# Seminar: Building a Better Binder for FliS

Our target is the flagellar secretion chaperone FliS from *Carboxydothermus*.

Target sequence: MNNPYAQYQMQNIATAPPEKLLIMLYDGAIKFLKQGLKALDDKKYDDFSYYISRTQDIISELMVTLDMDYEISKNLYQLYDYFMYRLIHGSVKKDRQSIEEVQKHLEELREAWVQAAAVKEKSIKDEG

Starting binder sequence: MLSEDERERRRRERAERNLDAIRAAAESRPDDILAQQRPLLGGLGADPGSERHRARRQFKRVVRRYFFE

Predicted complex (target, then binder):
Amino acid sequence: MNNPYAQYQMQNIATAPPEKLLIMLYDGAIKFLKQGLKALDDKKYDDFSYYISRTQDIISELMVTLDMDYEISKNLYQLYDYFMYRLIHGSVKKDRQSIEEVQKHLEELREAWVQAAAVKEKSIKDEG
Amino acid sequence: MLSEDERERRRRERAERNLDAIRAAAESRPDDILAQQRPLLGGLGADPGSERHRARRQFKRVVRRYFFE
Repeated sequence: MNNPYAQYQMQNIATAPPEKLLIMLYDGAIKFLKQGLKALDDKKYDDFSYYISRTQDIISELMVTLDMDYEISKNLYQLYDYFMYRLIHGSVKKDRQSIEEVQKHLEELREAWVQAAAVKEKSIKDEG
Repeated sequence: MLSEDERERRRRERAERNLDAIRAAAESRPDDILAQQRPLLGGLGADPGSERHRARRQFKRVVRRYFFE
């Protein structure tokens, strides 16, 4: 409990605005996919399955927290469902391309969230 | 009726269309696209403060669990 860096990181999470928390989840999922791909390349299949499972846990959390009153949430739900499908296929078949596809799409979504958060922050600043 | 290859192609194409729609929405309506993760902002229930805090605490636990492992 005497790691000041870990305490600073926990405070950052505790006070982070919601959009930053969302982006942090994407970073975690992408990190796990990269670790999974490395494990796959090293033929460490237990580690590969573990990292893909951790990625699936994050995507599942993103799916269950969608507000389906927004029309765009239907597009997101379908996309996350596709990621789950591809991750299952990639895990079972040890198919690198399936995992890479999900990683690429998560990176593209992450960039979209970063840009949306930046626009929101600018709008609040201008009004404020 | 569709072959497995045709079904895979349709799934991939639908996913790409969904991604494009989401990216376009993020550019045109950034507040709405961020708001779709409503439990991150705290939802309302019988006890709005309790529901919002519970959802936000759960989300933070998920972030801590995966970001710092």

Every structure and every binding outcome here is a computational prediction; nothing was measured in an experiment.

## Helix 1 meets helix 2

We begin with L19R/A25L/Q36M. Taken alone, this variant may well bind the target far less tightly than the working design, meaning the best so far, which for now is the start. In that design, the binder's Leu19, on helix 1, packs against the target's Leu79, His105, Glu108 and Leu109. Ala25 rests on Ile72. On helix 2, Gln36 touches Tyr70, Ile72 and Leu76, while its backbone hydrogen-bonds with Asp67's. The model cannot place the variant reliably, so we have no new contacts to read. A charged arginine may suit Leu79 and Leu109 poorly, but three mutations arrive together. The start stays.

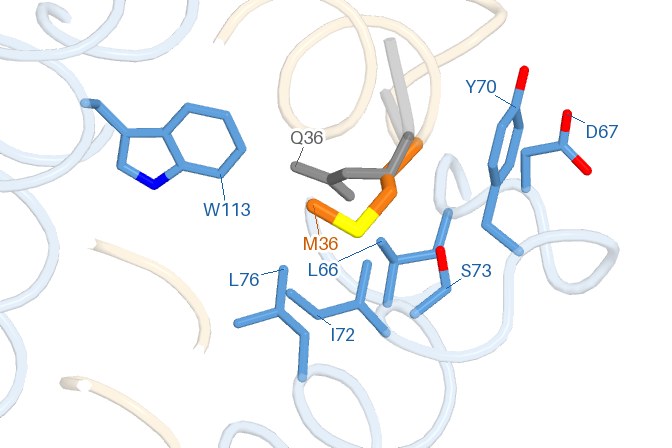
Q36M in close-up, with the old side chain gray, the new one orange, and the target's Leu66, Asp67, Tyr70, Ile72 and Leu76 among the residues in blue. The close-ups each come from a single predicted structure, whose polar contacts are dashed; only those that persist from model to model count as bonds in the text.

Now A15S/Q36L/R38F/E69D. This variant, modelled in complex with the target, is seemingly no different as a binder. Ser15 still packs on the target's Tyr82, as alanine did. Leu36 keeps the backbone bond to Asp67 and the contact with Tyr70, but loses Ile72 and Leu76. In the loop after helix 2, Phe38 gives up arginine's salt bridge with Asp67 and packs on Pro18, Leu21 and Leu22 instead. At the binder's end, Asp69 loses glutamate's salt bridge with the target's Arg54. Gains and losses may simply balance. The working design is unchanged.

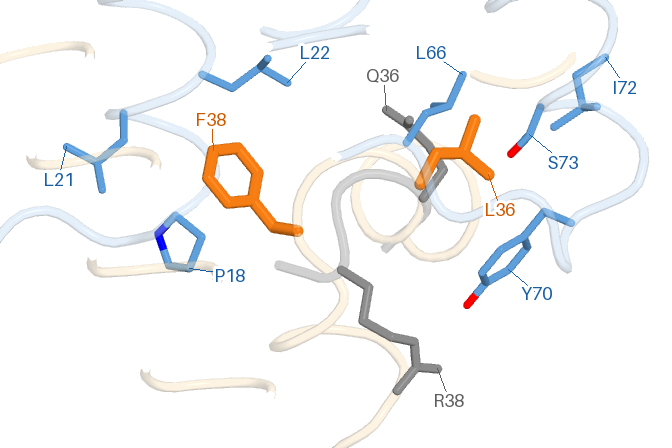
Q36L and R38F, shown with the target's Pro18, Leu21, Leu22, Tyr70 and Ile72.

Next comes Q36D/L40A/F59V/R64Y. In this variant, the predicted bond with the target is weaker than in the working design. Asp36 keeps the backbone bond, Tyr70 and Ile72, but not Leu76. Ala40, in the loop, no longer packs on Pro18 and Leu22. On helix 3, Val59 holds Leu21 and Leu25 but drops Leu22, while Tyr64 touches Met10 and Ile13 just as arginine did. The smaller side chains at 40 and 59 probably cover less of the target. We keep the working design.

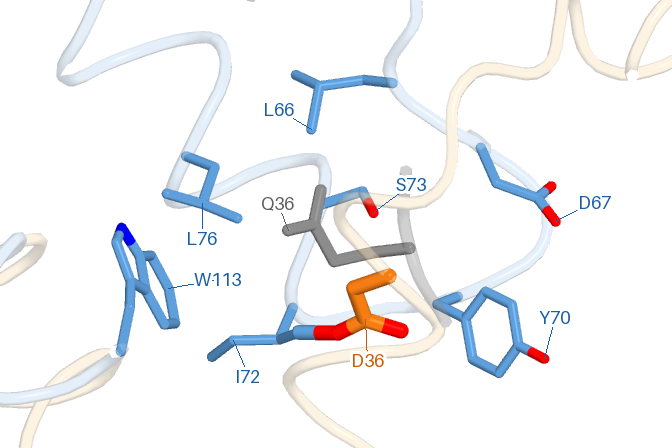
Q36D, shown with the target's Asp67, Tyr70, Ile72 and Leu76.

Consider R11K/P30Q. As a result, predicted affinity decreases sharply. In the working design, Arg11 on helix 1 packs on the target's Tyr82 and Tyr85 and hydrogen-bonds to Tyr85. Pro30, at the start of helix 2, packs on Ala116 and Val119. The variant has no dependable pose, so the contacts cannot say which mutation matters more. Lysine keeps arginine's positive charge, so loss of charge is not the explanation. Neither mutation is carried forward.

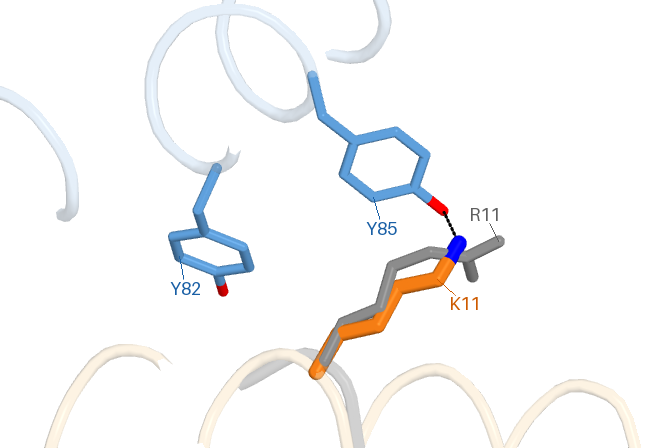
R11K, shown with the target's Tyr82 and Tyr85.

## The helix 3 face

We move to L41Y/F59Y/R64I/F67R. Taken together, these mutations may well make the binder hold the target more tightly than the working design does. Tyr41, in the loop, loses leucine's contact with Pro18. Tyr59 keeps Leu21 and Leu25, and trades Leu22 for Thr65. Ile64 keeps Ile13 but leaves Met10. Arg67 exchanges phenylalanine's packing on Met24 for a hydrogen bond to Gln9 and packing on Ile13. That new polar contact may help, though no single mutation is isolated. All four are carried forward, and this is the new working design.

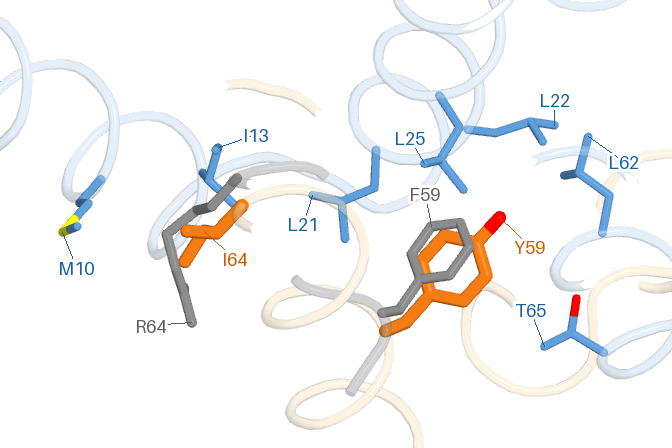
F59Y and R64I, shown with the target's Met10, Ile13, Leu21, Leu25 and Thr65.

On that background we try R23K/I64S/R65A. Modelled in complex with the target, the variant is seemingly no different as a binder. Lys23, on helix 1, forms a salt bridge with the target's Glu108, which arginine only grazes. Ser64 swaps packing on Ile13 for a hydrogen bond to Arg54, and Ala65 packs on Gly28. The whole pose shifts: the binder's Arg57 gains a salt bridge with Glu61, while Pro39 and Leu40 lose contacts with Thr65 and Pro18. New polar contacts may offset lost packing. The working design stays.

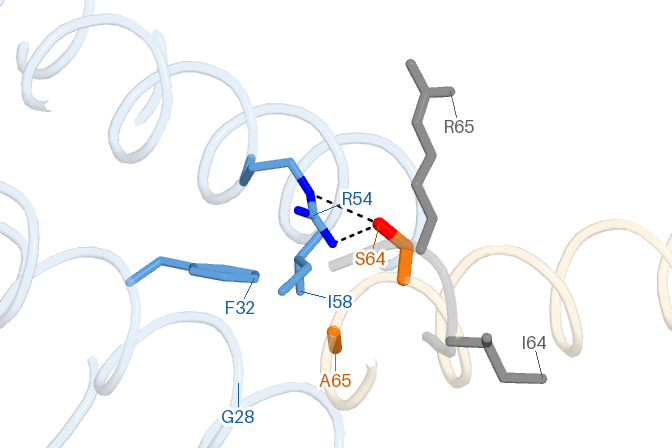
R65A and I64S, with the old binder laid onto the new pose, beside the target's Gly28, Phe32, Arg54 and Ile58.

## Across both helices and the loop

Here is L19F/Q36A/G43R. In this variant, the predicted bond with the target is stronger than in the working design. Phe19 packs on the same four residues as leucine: Leu79, His105, Glu108 and Leu109. Ala36 keeps the backbone bond to Asp67, gives up Leu66 and Leu76, and touches Tyr70. Arg43, in the loop, now packs on Asp67, where glycine had no steady contact. Nearby, Gln37 drops its hydrogen bonds to Thr65 and Leu62's backbone and gains one to Tyr80. Opposite charges at Arg43 and Asp67 may help, but the credit is shared. All three mutations are carried forward.

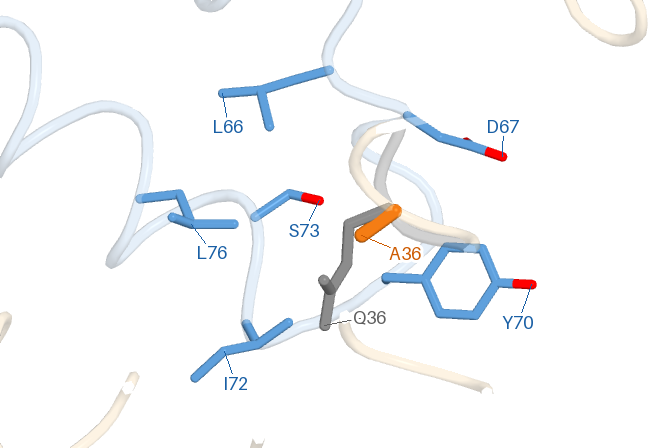
Q36A, shown with the target's Leu66, Asp67, Tyr70 and Leu76.

Now E8I/F19W/R38Y/R43Q. As a result, predicted affinity decreases. Ile8, near the start of helix 1, still packs on Tyr85 and adds Arg86 and His89, but glutamate's hydrogen bond to Tyr85 is gone. Trp19 loses His105 while gaining Ala112 and a hydrogen bond to Glu108. Tyr38 stays on Pro18, and Gln43 lets go of Asp67. Losing charged side chains at 8 and 43 may cost more than the new packing returns. The working design holds its place.

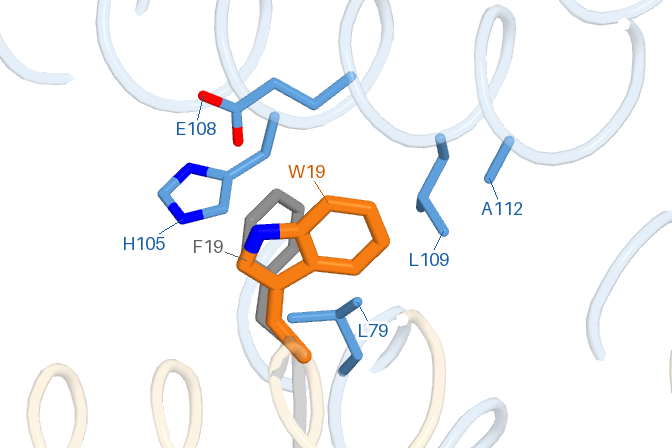
F19W, shown with the target's Leu79, His105, Glu108, Leu109 and Ala112.

Take F19Y/L34H/I64L/F68L. Judged as a set, this variant may well bind the target less tightly than the working design. Tyr19 keeps Glu108 and Leu109 but loses Leu79 and His105. On helix 2, His34 stays on Glu19 and reaches Trp113, but leaves Ala116 and Ala117. On helix 3, Leu64 loses Met10, and Leu68 loses Ala6 and Gln9. The pose shifts as well. Less packing overall is a plausible reason. Nothing is carried forward.

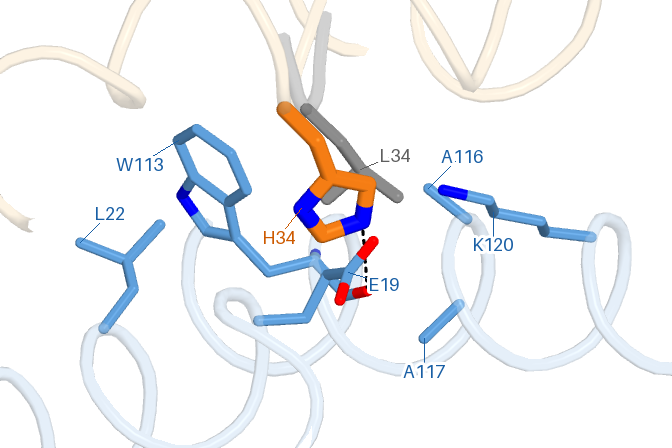
L34H, shown with the target's Glu19, Trp113, Ala116 and Ala117.

Back on helix 1, with one change on helix 2, is I22R/D31E. Modelled in complex with the target, this variant is seemingly a much weaker binder. Ile22 normally packs among the target's Ile72, Asn75, Leu76, Leu79 and Trp113, while Asp31 just brushes Lys120. The variant yields no pose we can trust. Glutamate preserves the charge at 31, so the likelier problem is arginine's charge in a mostly nonpolar neighborhood. The working design remains.

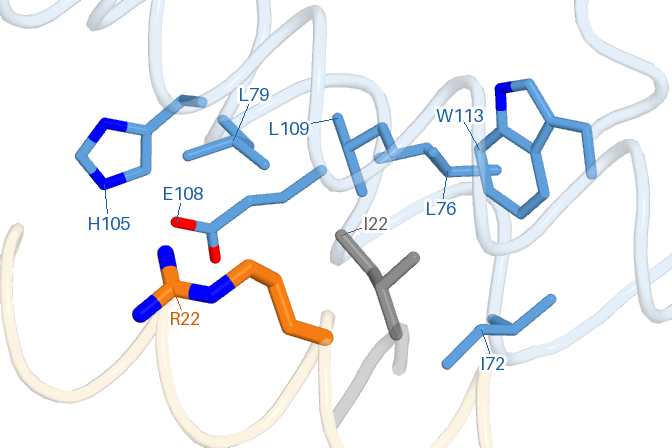
I22R, laid onto the earlier design's pose, beside the target's Ile72, Leu76, Leu79, Leu109 and Trp113.

We test larger side chains with A15F/D32W/I33F/Y59F. In this variant, the predicted bond with the target is much weaker than in the working design. Yet Phe15 keeps Tyr82 and adds Leu79, Phe83 and His105, and Trp32, on helix 2, keeps Tyr70 and adds Glu71 and Ile72. Against that, Phe33 keeps Trp113 but loses Ile72, and Phe59 trades Leu21 for Glu61. Phe19 also loses Leu109. The contacts do not explain so large a drop. The working design stands.

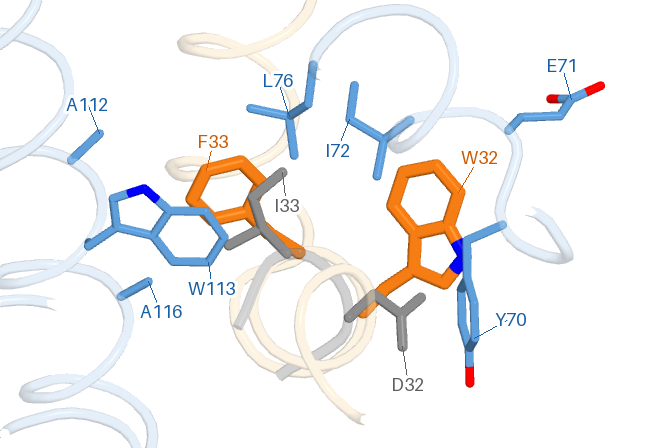
I33F and D32W, shown with the target's Tyr70, Glu71, Ile72 and Trp113.

Consider R11Y/R12F/F19Y/R65K. As a result, predicted affinity falls steeply. Arg11 has its packing on Tyr82 and Tyr85 and its hydrogen bond to Tyr85. Arg12 forms a salt bridge with Glu101, though it also sits near the like-charged Arg86. Arg65, on helix 3, packs on Arg54. No reliable pose emerges, so these contacts cannot be followed into the variant. Phenylalanine cannot replace Arg12's salt bridge, which may contribute. We keep what we have.

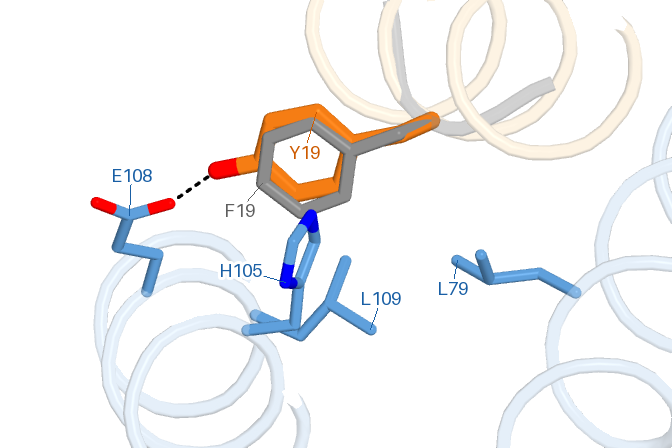
F19Y, shown with the target's Leu79, His105, Glu108 and Leu109.

## The core of helix 2

Now A36M/Q37L/V63M. This variant may well bind the target less tightly than the working design. Met36 keeps the backbone bond to Asp67 and the contact with Tyr70, and adds Ile72, Ser73 and Leu76. Beside it, Leu37 keeps Leu22 but loses Leu76, Trp113 and glutamine's hydrogen bond to Tyr80. Met63, on helix 3, swaps Ile13 for Met24 and keeps Leu25. Leucine's side chain cannot hydrogen-bond, which may outweigh the gains at 36. The mutations are set aside.

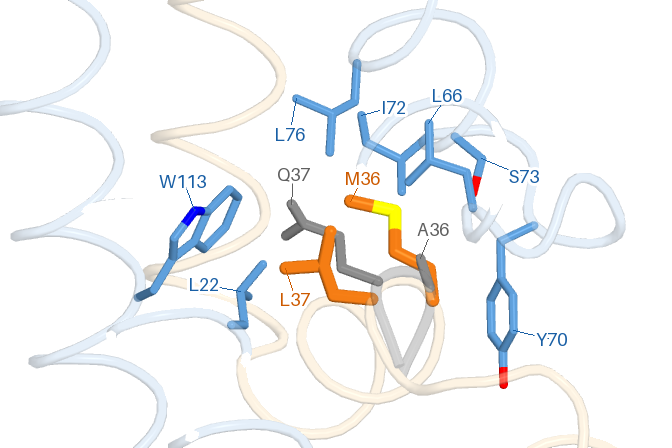
A36M and Q37L, shown with the target's Leu22, Tyr70, Ile72, Leu76 and Trp113.

Next, F19L/I33L. Modelled in complex with the target, the variant is seemingly a stronger binder. Leu19 restores the starting residue and packs on the same four residues as phenylalanine. Leu33 touches Ile72 and Trp113, just as isoleucine does. The visible change is at a neighbor: Ala26, on helix 1, now packs on Ala112, Gln115 and Ala116. That closer fit may be the benefit. Both mutations are carried forward into a new working design.

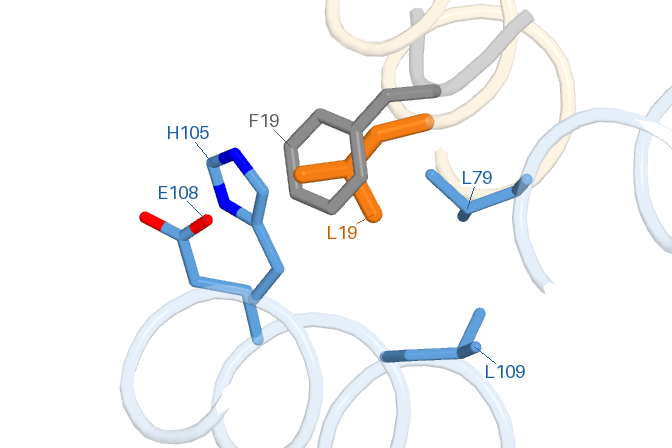
F19L, shown with the target's Leu79, His105, Glu108 and Leu109.

On to R11G/Q37R/Y66F/F68D. In this variant, the predicted bond with the target is much weaker than in the working design. Gly11 hardly meets Tyr82 and loses Tyr85 altogether. Arg37 keeps Leu22 and Trp113, but glutamine's hydrogen bonds to Thr65, Tyr80 and Leu62's backbone disappear. On helix 3, Phe66 loses Gly28, and position 68 has no steady contact before or after. The lost hydrogen bonds at 11 and 37 are a reasonable suspicion. The working design stays.

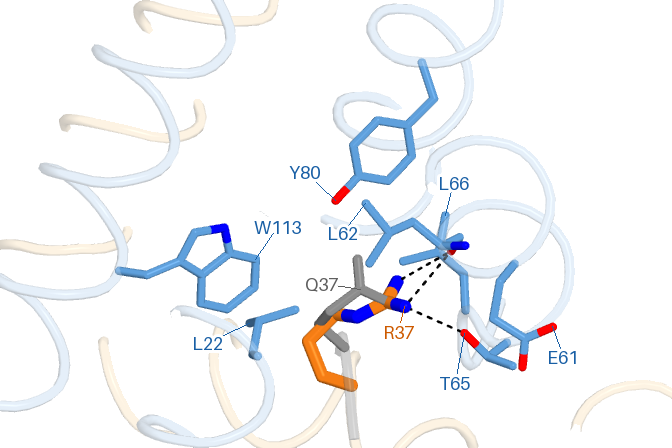
Q37R, shown with the target's Leu22, Leu62, Thr65, Tyr80 and Trp113.

Here we have I22T/A26R/Y59E. As a result, predicted affinity drops severely. Ile22 packs on Ile72, Asn75, Leu76 and Leu109 in the working design, and Ala26 on Ala112, Gln115 and Ala116. Tyr59 has no steady contact by this stage. Once more, the model settles on no believable pose. Arginine may simply be too bulky where alanine fits closely, though threonine at 22 could also be responsible. Nothing changes in the working design.

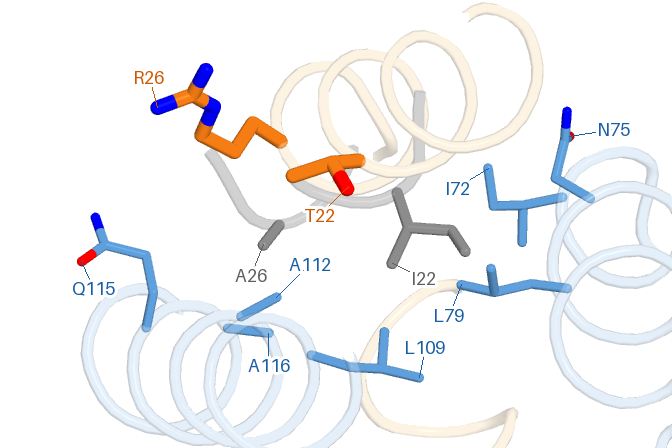
I22T and A26R, laid onto the earlier design's pose, beside the target's Ile72, Asn75, Leu109, Ala112 and Ala116.

Then L33D/Y41L. Taken together, these mutations may well leave the binder holding the target far less tightly than the working design. Asp33 still touches Trp113 but loses Ile72. Leu41 packs on Pro18, exactly as tyrosine now does. Elsewhere, Ala26 loses Gln115 and Ala116, and Asp32 loses Tyr70. A negative charge beside Ile72 and Trp113 is the likely trouble. The working design is kept.

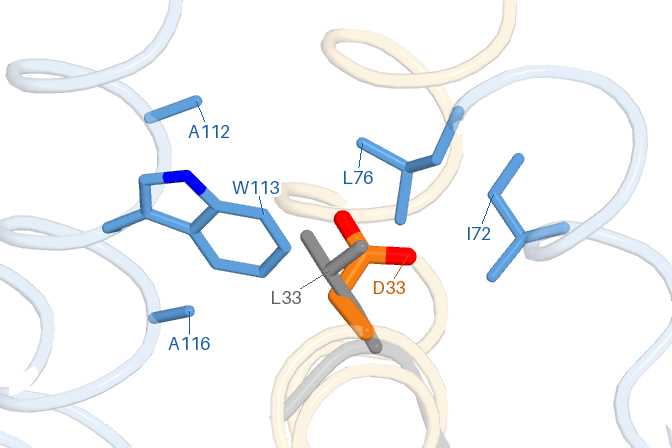
L33D, shown with the target's Ile72, Ala112, Trp113 and Ala116.

Finally, D32Y/R38W/Q58K. Modelled in complex with the target, this variant is seemingly a weaker binder. Tyr32 keeps Tyr70, adds Ile72, and hydrogen-bonds to the backbone of Glu71 and Ile72. Trp38 remains on Pro18. On helix 3, Lys58 loses glutamine's hydrogen bond to Glu61, and Ala26 again loses Gln115 and Ala116. Those losses may outweigh the gains at 32. The variant is not carried forward.

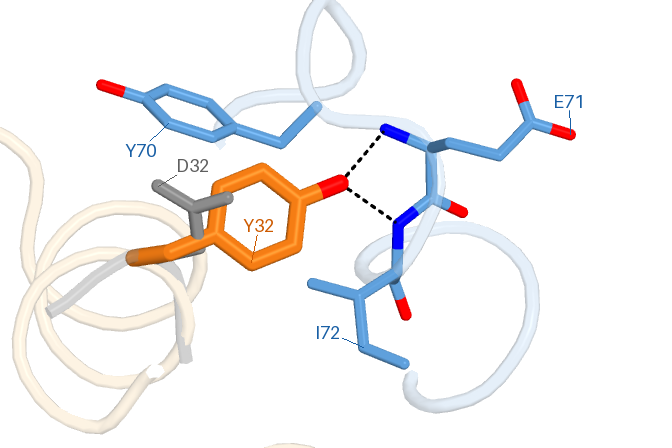
D32Y, shown with the target's Tyr70, Glu71 and Ile72.

## The design we end with

The best design overall is therefore the F19L/I33L variant, predicted to bind far more strongly than the start.

Final binder sequence: MLSEDERERRRRERAERNLDAIRAAAESRPDDLLAAQRPLYGRLGADPGSERHRARRQYKRVVIRYRFE

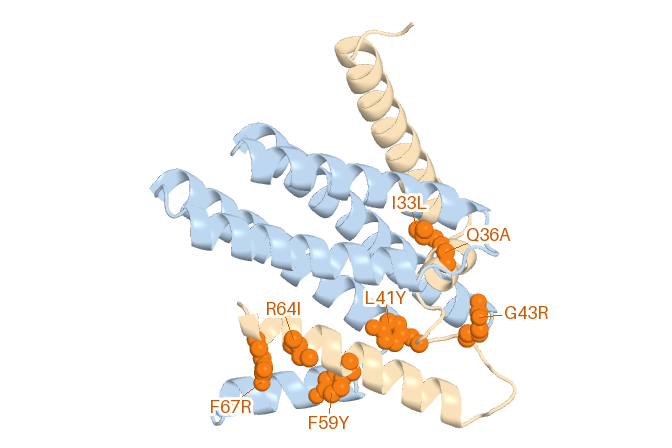
The whole final complex, with the target pale blue, the binder pale orange, and the side chains that differ from the start as orange spheres.

## What this target wants from a binder

The predictions favor a nonpolar helix 1 core. Leucine serves well at 19, and phenylalanine also appears in an improved design; arginine, tryptophan and tyrosine appear only in weaker variants. Position 22 favors isoleucine, with arginine and threonine both in variants that lose their pose. Position 26 favors small alanine against Ala112, Gln115 and Ala116.

Around that core, keep Arg11 for Tyr82 and Tyr85: lysine, tyrosine and glycine all appear in much weaker variants, always with other mutations. On helix 2, position 33 favors leucine or isoleucine against Ile72 and Trp113, and aspartate looks especially unwise. Gln37 seems worth keeping for its hydrogen bonds. Position 36 is more forgiving, since its backbone bond to Asp67 survives in every variant with a readable pose.

Helix 3 and the loop offer softer lessons. Arg43 near Asp67, and the set Tyr41, Tyr59, Ile64 and Arg67, arrive in improved designs, but their separate effects remain unknown. Above all, the predictions advise against putting charge into the nonpolar core, and against counting new contacts as proof of a better fit.